Shaping a helical minibinder against a FlgN family protein

An arginine projects from the helical face of this FlgN family protein from Synergistaceae, its positive charge set beside a long strip of leucines and methionines. The starting minibinder, 68 residues in three helices, laid its first two helices along that face and ringed the arginine with acidic side chains.

Target sequence: MSSGALLETLRVQEGILRELWEVTIRQREALKGERLSALQDQMRELQHLSVRAQAAEVKRGRLSRDLAEELGCDAVLTEICAHLPQEEARSLEEAGADLLGAVGLLRAEMKLLGILMEESRTLNEMMLGEWRRLAEIPMGSGGFDTRI

Starting binder: MSLKKKLKSLNKIAKFFKEADAIFDEIEGSGDPSEEAIAKAAIALIEANRKLLEFKYGEEEVKKALKK

Folding the sequences together gives this model.
């Protein structure tokens, strides 16, 4: 049993979220234009983050359950902290708060990216509707640019 | 990419964003940074980012980049 090991897993999760936050910022900027040469690096980074996110979940889950069982409480961070000495509880509470802060940063960046995607989706829906209307016109009525 | 393909990709991306946002909302609302919720939200957003790359470059270019 070690609250220090659990603390480390919370810090790892925070780091993963902060790296994803940076990736999401780059993706928002990439919607404006990006060199193809960066694609392989971006795909590898996302794959690496996915593997690390899954591994961190498993490790934290195991350590949390083991510690909670030893303490006689539920495997929930607030419950674990309530059953630990003050110094250990304070450290875990700080890590938990920092992790929630990273969630907030990531969510805010995701919302910005979502707004751009919704604008693009709305535009494409309008264009598709206009295309369907024009397709009901007999051939020979005039040229239409289909290279959109 | 055709207009229909663009819309299909954008709808799929929007679904991943909605999924991630719902998980983030639950986390912020409860104040509980559970390891499962954190991982699920991160993975959903990672998939959304992957779909954005596919949207920008096309599925075949992404497959080529991954096989290099």
């Amino acid at each position: 049993m070690s609250s220090g090991a659990l603390l480390e897993t919370l810090r790892v999760q925070e780091g993963i979220l902060r790296e994803l936050w940076e990736v999401t910022i780059r993706q928002r900027e990439a919607l404006k234009g990006e060199r193809l040469s960066a694609l392989q690096d971006q795909m590898r980074e996302l794959q690496h983050l996915s593997v690390r996110a899954q591994a961190a979940e498993v490790k934290r889950g195991r350590l949390s359950r083991d510690l909670a069982e030893e303490l006689g409480c539920d495997a929930v961070l607030t419950e674990i902290c309530a059953h630990l000495p003050q110094e250990e509880a304070r450290s875990l509470e700080e890590a938990g708060a920092d992790l929630l802060g990273a969630v907030g940063l990531l969510r805010a960046e995701m919302k910005l990216l979502g707004i751009l995607m919704e604008e693009s989706r709305t535009l494409n829906e309008m264009m598709l509707g206009e295309w369907r209307r024009l397709a009901e016109i007999p051939m020979g009525s005039g040229g239409f640019d289909t290279r959109i | 990419m055709s207009l229909k393909k663009k819309l299909k990709s954008l709808n799929k991306i929007a679904k991943f964003f909605k999924e991630a946002d719902a998980i983030f909302d639950e986390i912020e609302g409860s104040g509980d940074p559970s390891e499962e919720a954190i991982a699920k939200a991160a993975i959903a957003l990672i998939e959304a980012n992957r779909k954005l790359l596919e949207f920008k470059y096309g599925e075949e270019e992404v497959k080529k980049a991954l096989k290099k």

Every structure and every effect on binding described here was a computational prediction, and none was measured. Each design was built on the running best, initially the starting binder, and compared with it.

The first design was A20L/D21N, in the binder's first helix. A20 had grazed target M110, while D21 had packed on it and formed a salt bridge with that arginine, R107. The pair appeared to compromise predicted binding severely and was dropped. L20 packed on M110, but N21 only skimmed R107 and K111, and binder D25 and I27 lost packing. The larger leucine may have unsettled the helix, though the two mutations could not be separated.

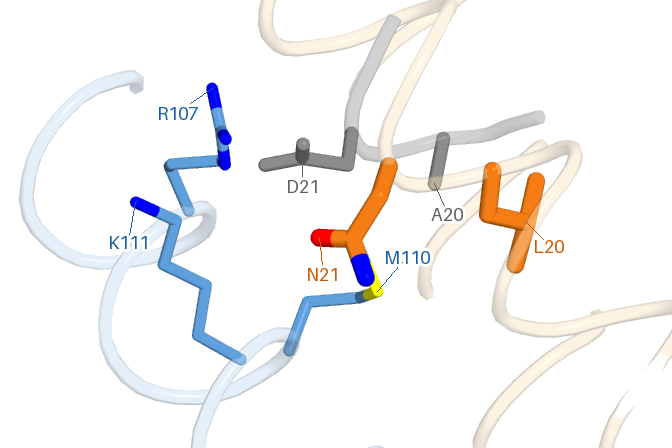
A20L/D21N near target R107, M110 and K111, with old side chains gray, new ones orange and target residues blue. Dashes in these pictures mark polar contacts in a single prediction; only those that persist from model to model count as bonds in the text.

Next came F17M/K56L. Binder F17 had rested on target M110, L113 and G114, and K56 had hydrogen-bonded to the backbone of target A30. Predicted affinity turned out much lower. M17 kept the same partners, while L56 gave up the hydrogen bond and moved to target L31. A flexible methionine may fill the space over glycine less well than a flat ring, but either mutation could have been responsible.

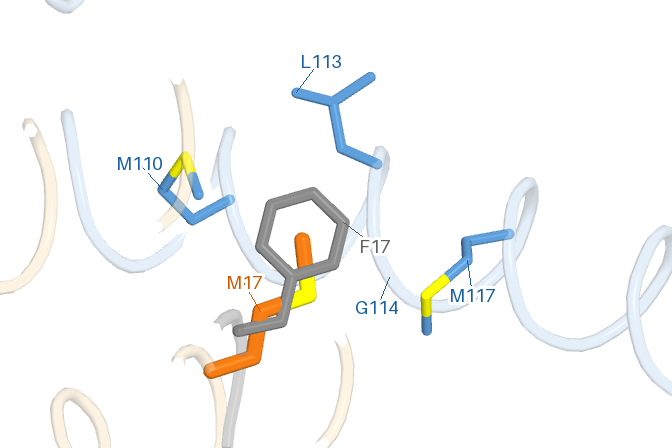
F17M beside target M110, L113, G114 and M117.

In E36R/L66M, the original glutamate had lain just within reach of target E57, and the third-helix leucine had packed on target M43. The model suggested affinity far lower than before. R36 formed no salt bridge with E57, and M66 stayed on M43. Binder P33 lost its hold on target R60 and L99, but the local contacts did not explain why.

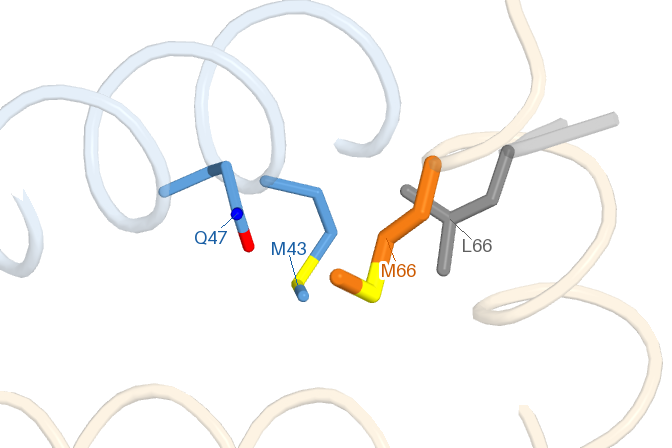
L66M beside target M43 and Q47.

I43L altered a second-helix residue that had packed on target Q54. It likely left complex formation about the same, and was not kept. L43 retained Q54 and added target S50, suggesting that either aliphatic shape suited this polar spot.

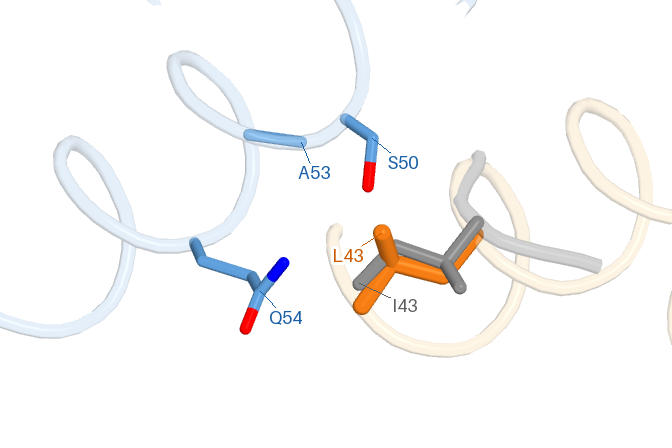
I43L near target S50, A53 and Q54.

I46A/R50I changed the middle of the same helix. Binder I46 had nestled among target L20, L46, L49 and S50, and R50 had lain on target M43 and L46. As modeled, the pair greatly impaired binding. I50 preserved the arginine's packing partners, but A46 hardly reached the target, so an underfilled hydrophobic pocket was a plausible cause.

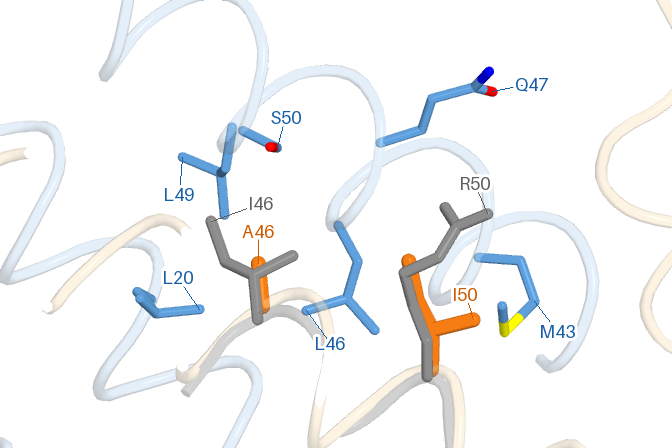
I46A/R50I among target L20, M43, L46, L49 and S50.

D32P lay in the loop between the first two binder helices, where the aspartate had brushed target V76. The variant was expected to fall far short of the running best, and could not be placed reliably on the target. A proline directly before binder P33 may have overconstrained the turn.

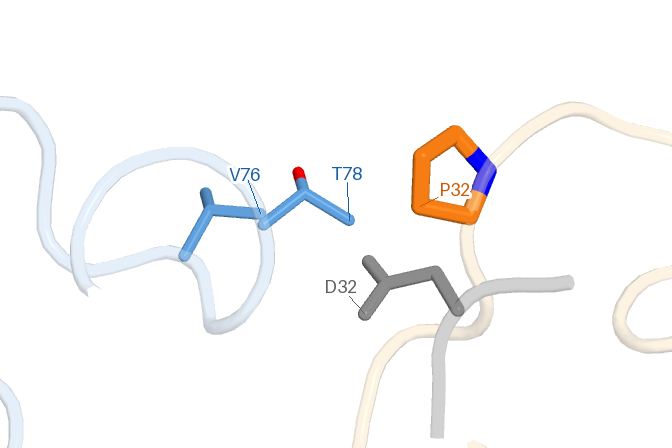
D32P near target V76 and T78.

In the same loop, S34A replaced a serine that had scarcely met target R60. Predicted binding appeared badly compromised, again with no trustworthy arrangement of the complex. So faint a contact could not explain this. Serine often caps the start of a helix, and perhaps it did so here.

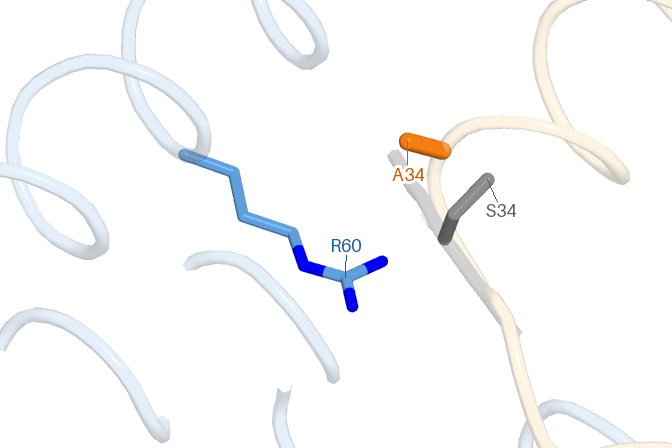
S34A near target R60, with the variant overlaid on the earlier design's pose.

F24W enlarged a first-helix ring that had sat against target V103, L106, R107 and M110. Computed affinity came out far lower. W24 lost M110, and nearby binder I27 and P33 lost contacts while E35 and I38 found new ones. The indole was probably too bulky to sit there without shifting its neighbors.

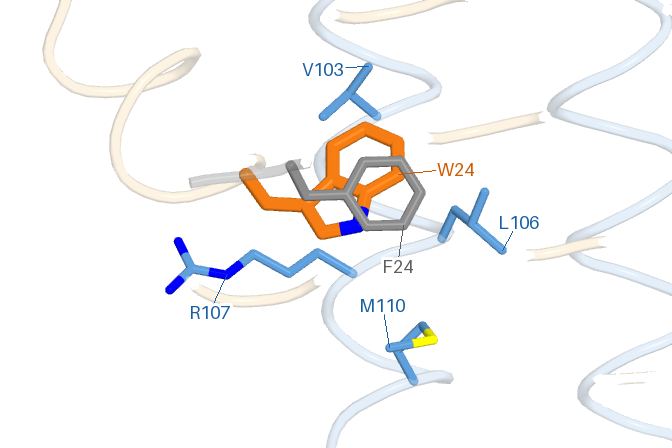
F24W against target V103, L106, R107 and M110.

F17W made the same exchange at the ring covering target M110, L113 and G114. The model put affinity far below that of the running best and found no convincing placement. The hollow over G114 presumably had too little room for tryptophan.

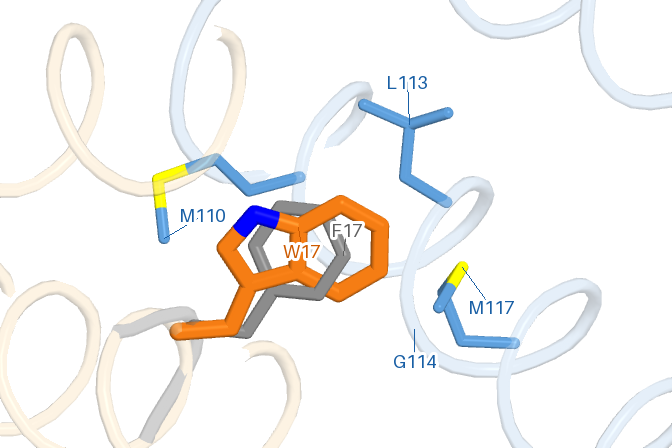
F17W beside target M110, L113, G114 and M117.

L7N/A39D introduced polar groups where binder L7 had packed on target N124, E125 and L128, and A39 on target E57. It likely left complex formation essentially unaffected, and was set aside. N7 moved to target R121, while D39 hydrogen-bonded to the backbone of target Q54 but sat near the like charge of E57. Gains and losses may have canceled.

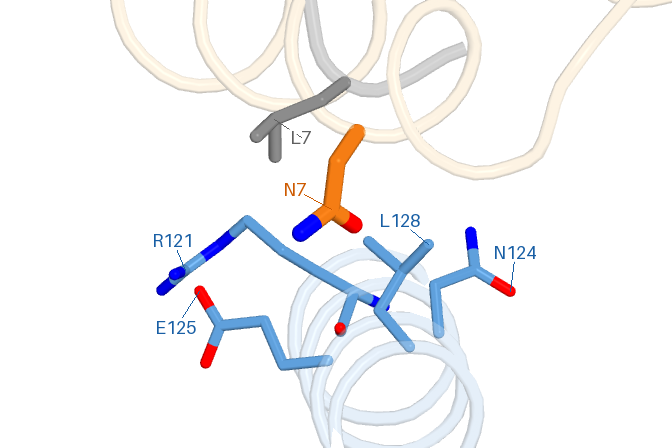
L7N near target R121, N124, E125 and L128.

D21Q removed the binder aspartate that paired with target R107 and packed on M110. In the model, binding was about unchanged, and the aspartate stayed. Q21 made only glancing contacts, so this salt bridge seemed dispensable, perhaps because binder D25 and E28 also served R107. That cast more suspicion on A20L in the first design, although asparagine need not behave like glutamine.

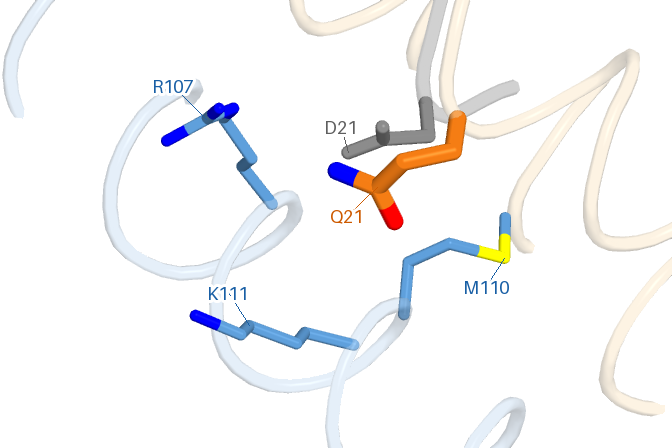
D21Q near target R107, M110 and K111.

F17Y/S34W revisited the ring on target M110, L113 and G114 and the loop serine near target R60. The variant was expected to bind far less well than the running best, and its position on the target was uncertain. Both sites had already proved sensitive, so either the added hydroxyl or the replaced serine could have been the cause.

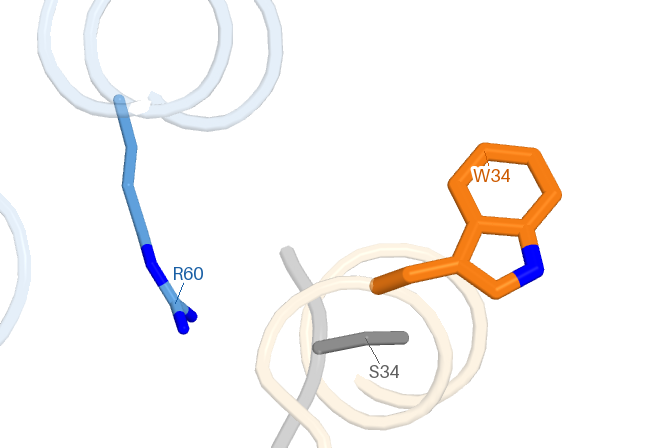
S34W near target R60, with the variant overlaid on the earlier design's pose.

D25E/I46A lengthened an acid salt-bridged to target R107 and shortened the isoleucine among target L20, L46, L49 and S50. It appeared to weaken predicted binding sharply. E25 kept the bridge, whereas A46 again lost its packing, and binder E35 lost its bonds to target Q13 and R60. I46A was never tested alone, but two similar results pointed toward the emptied pocket.

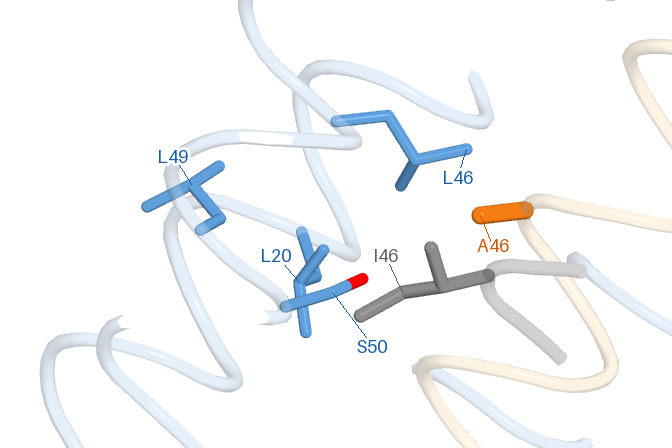
I46A among target L20, L46, L49 and S50.

F24H/E35L changed the ring on target V103, L106, R107 and M110, along with the glutamate that bonded to target Q13 and R60 and packed on E57 and G61. Predicted affinity turned out much lower. H24 lost L106 and M110, and L35 merely packed on target L10 and R60. Lost hydrophobic contact and lost polar bonds could both have contributed.

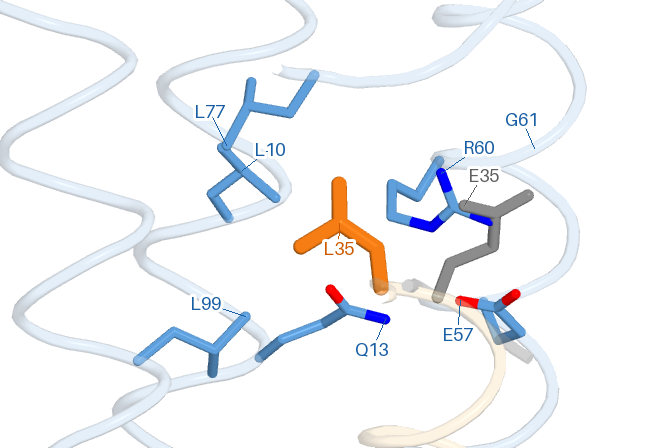
E35L near target L10, Q13, E57, R60 and G61.

N49H replaced a second-helix asparagine that had hydrogen-bonded to target T24 and packed on Q27 and L46. The model suggested affinity higher than before, and this became the running best. H49 kept those contacts, reached target V23 and added hydrogen bonding to Q27. The imidazole seemed to suit a partly polar pocket, offering more packing surface while still donating and accepting hydrogen bonds.

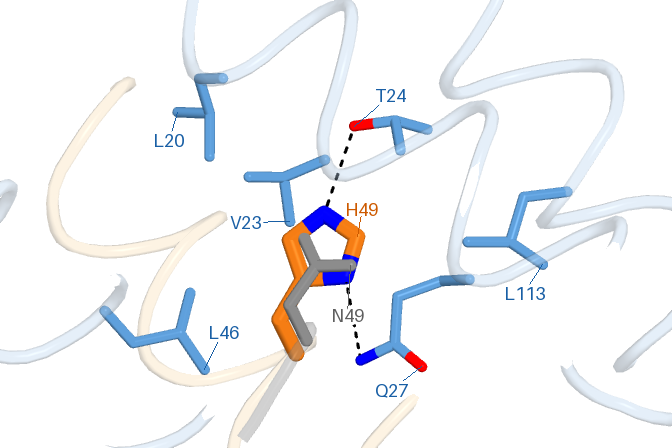
N49H among target V23, T24, Q27 and L46.

L3I/L52I was made on that histidine variant. Binder L3 had touched target M127, L128 and W131, and L52 had packed on target Q27, L31, L113 and M117. The pair likely favored complex formation, and was carried forward. I3 traded W131 for N124, I52 kept the same partners, and binder F17 gained target M117. The branched side chains may have adjusted the fit, but neither mutation could be credited alone.

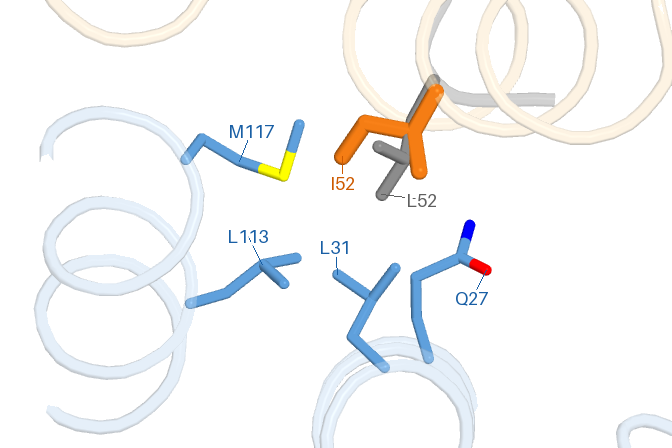
L52I among target Q27, L31, L113 and M117.

The best design overall was L3I/N49H/L52I, with a confidently modeled interface and predicted binding far better than the start.

Final binder: MSIKKKLKSLNKIAKFFKEADAIFDEIEGSGDPSEEAIAKAAIALIEAHRKILEFKYGEEEVKKALKK

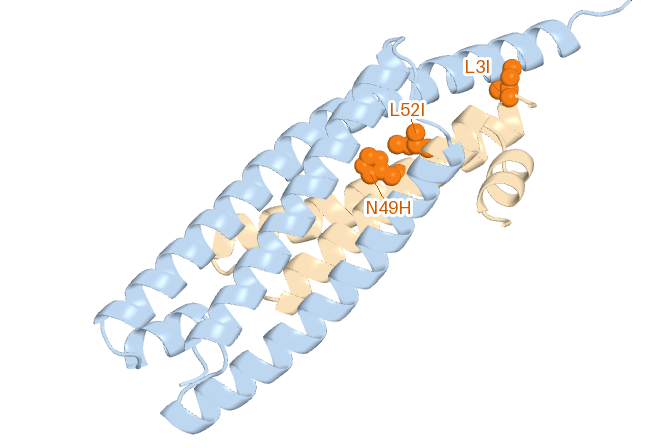
The final complex, with the target pale blue, the binder pale orange and the side chains that differ from the start as orange spheres.

For this target, the predictions favored a closely fitted hydrophobic core: phenylalanine at binder positions 17 and 24, flanking target M110, and isoleucine at 46 against target L20, L46 and L49. They preferred histidine at 49, where it could both pack and hydrogen-bond to target T24 and Q27, and isoleucines at 3 and 52 as a pair. Binder acids met target R107 and R60 in the best model, although the charge at 21 seemed optional, and position 43 accepted leucine. The predictions argued against tryptophan at 17 or 24, proline at 32 and replacing binder S34. Less certainly, since these came only in combination, they also disfavored alanine at 46 and removing the charge of binder E35.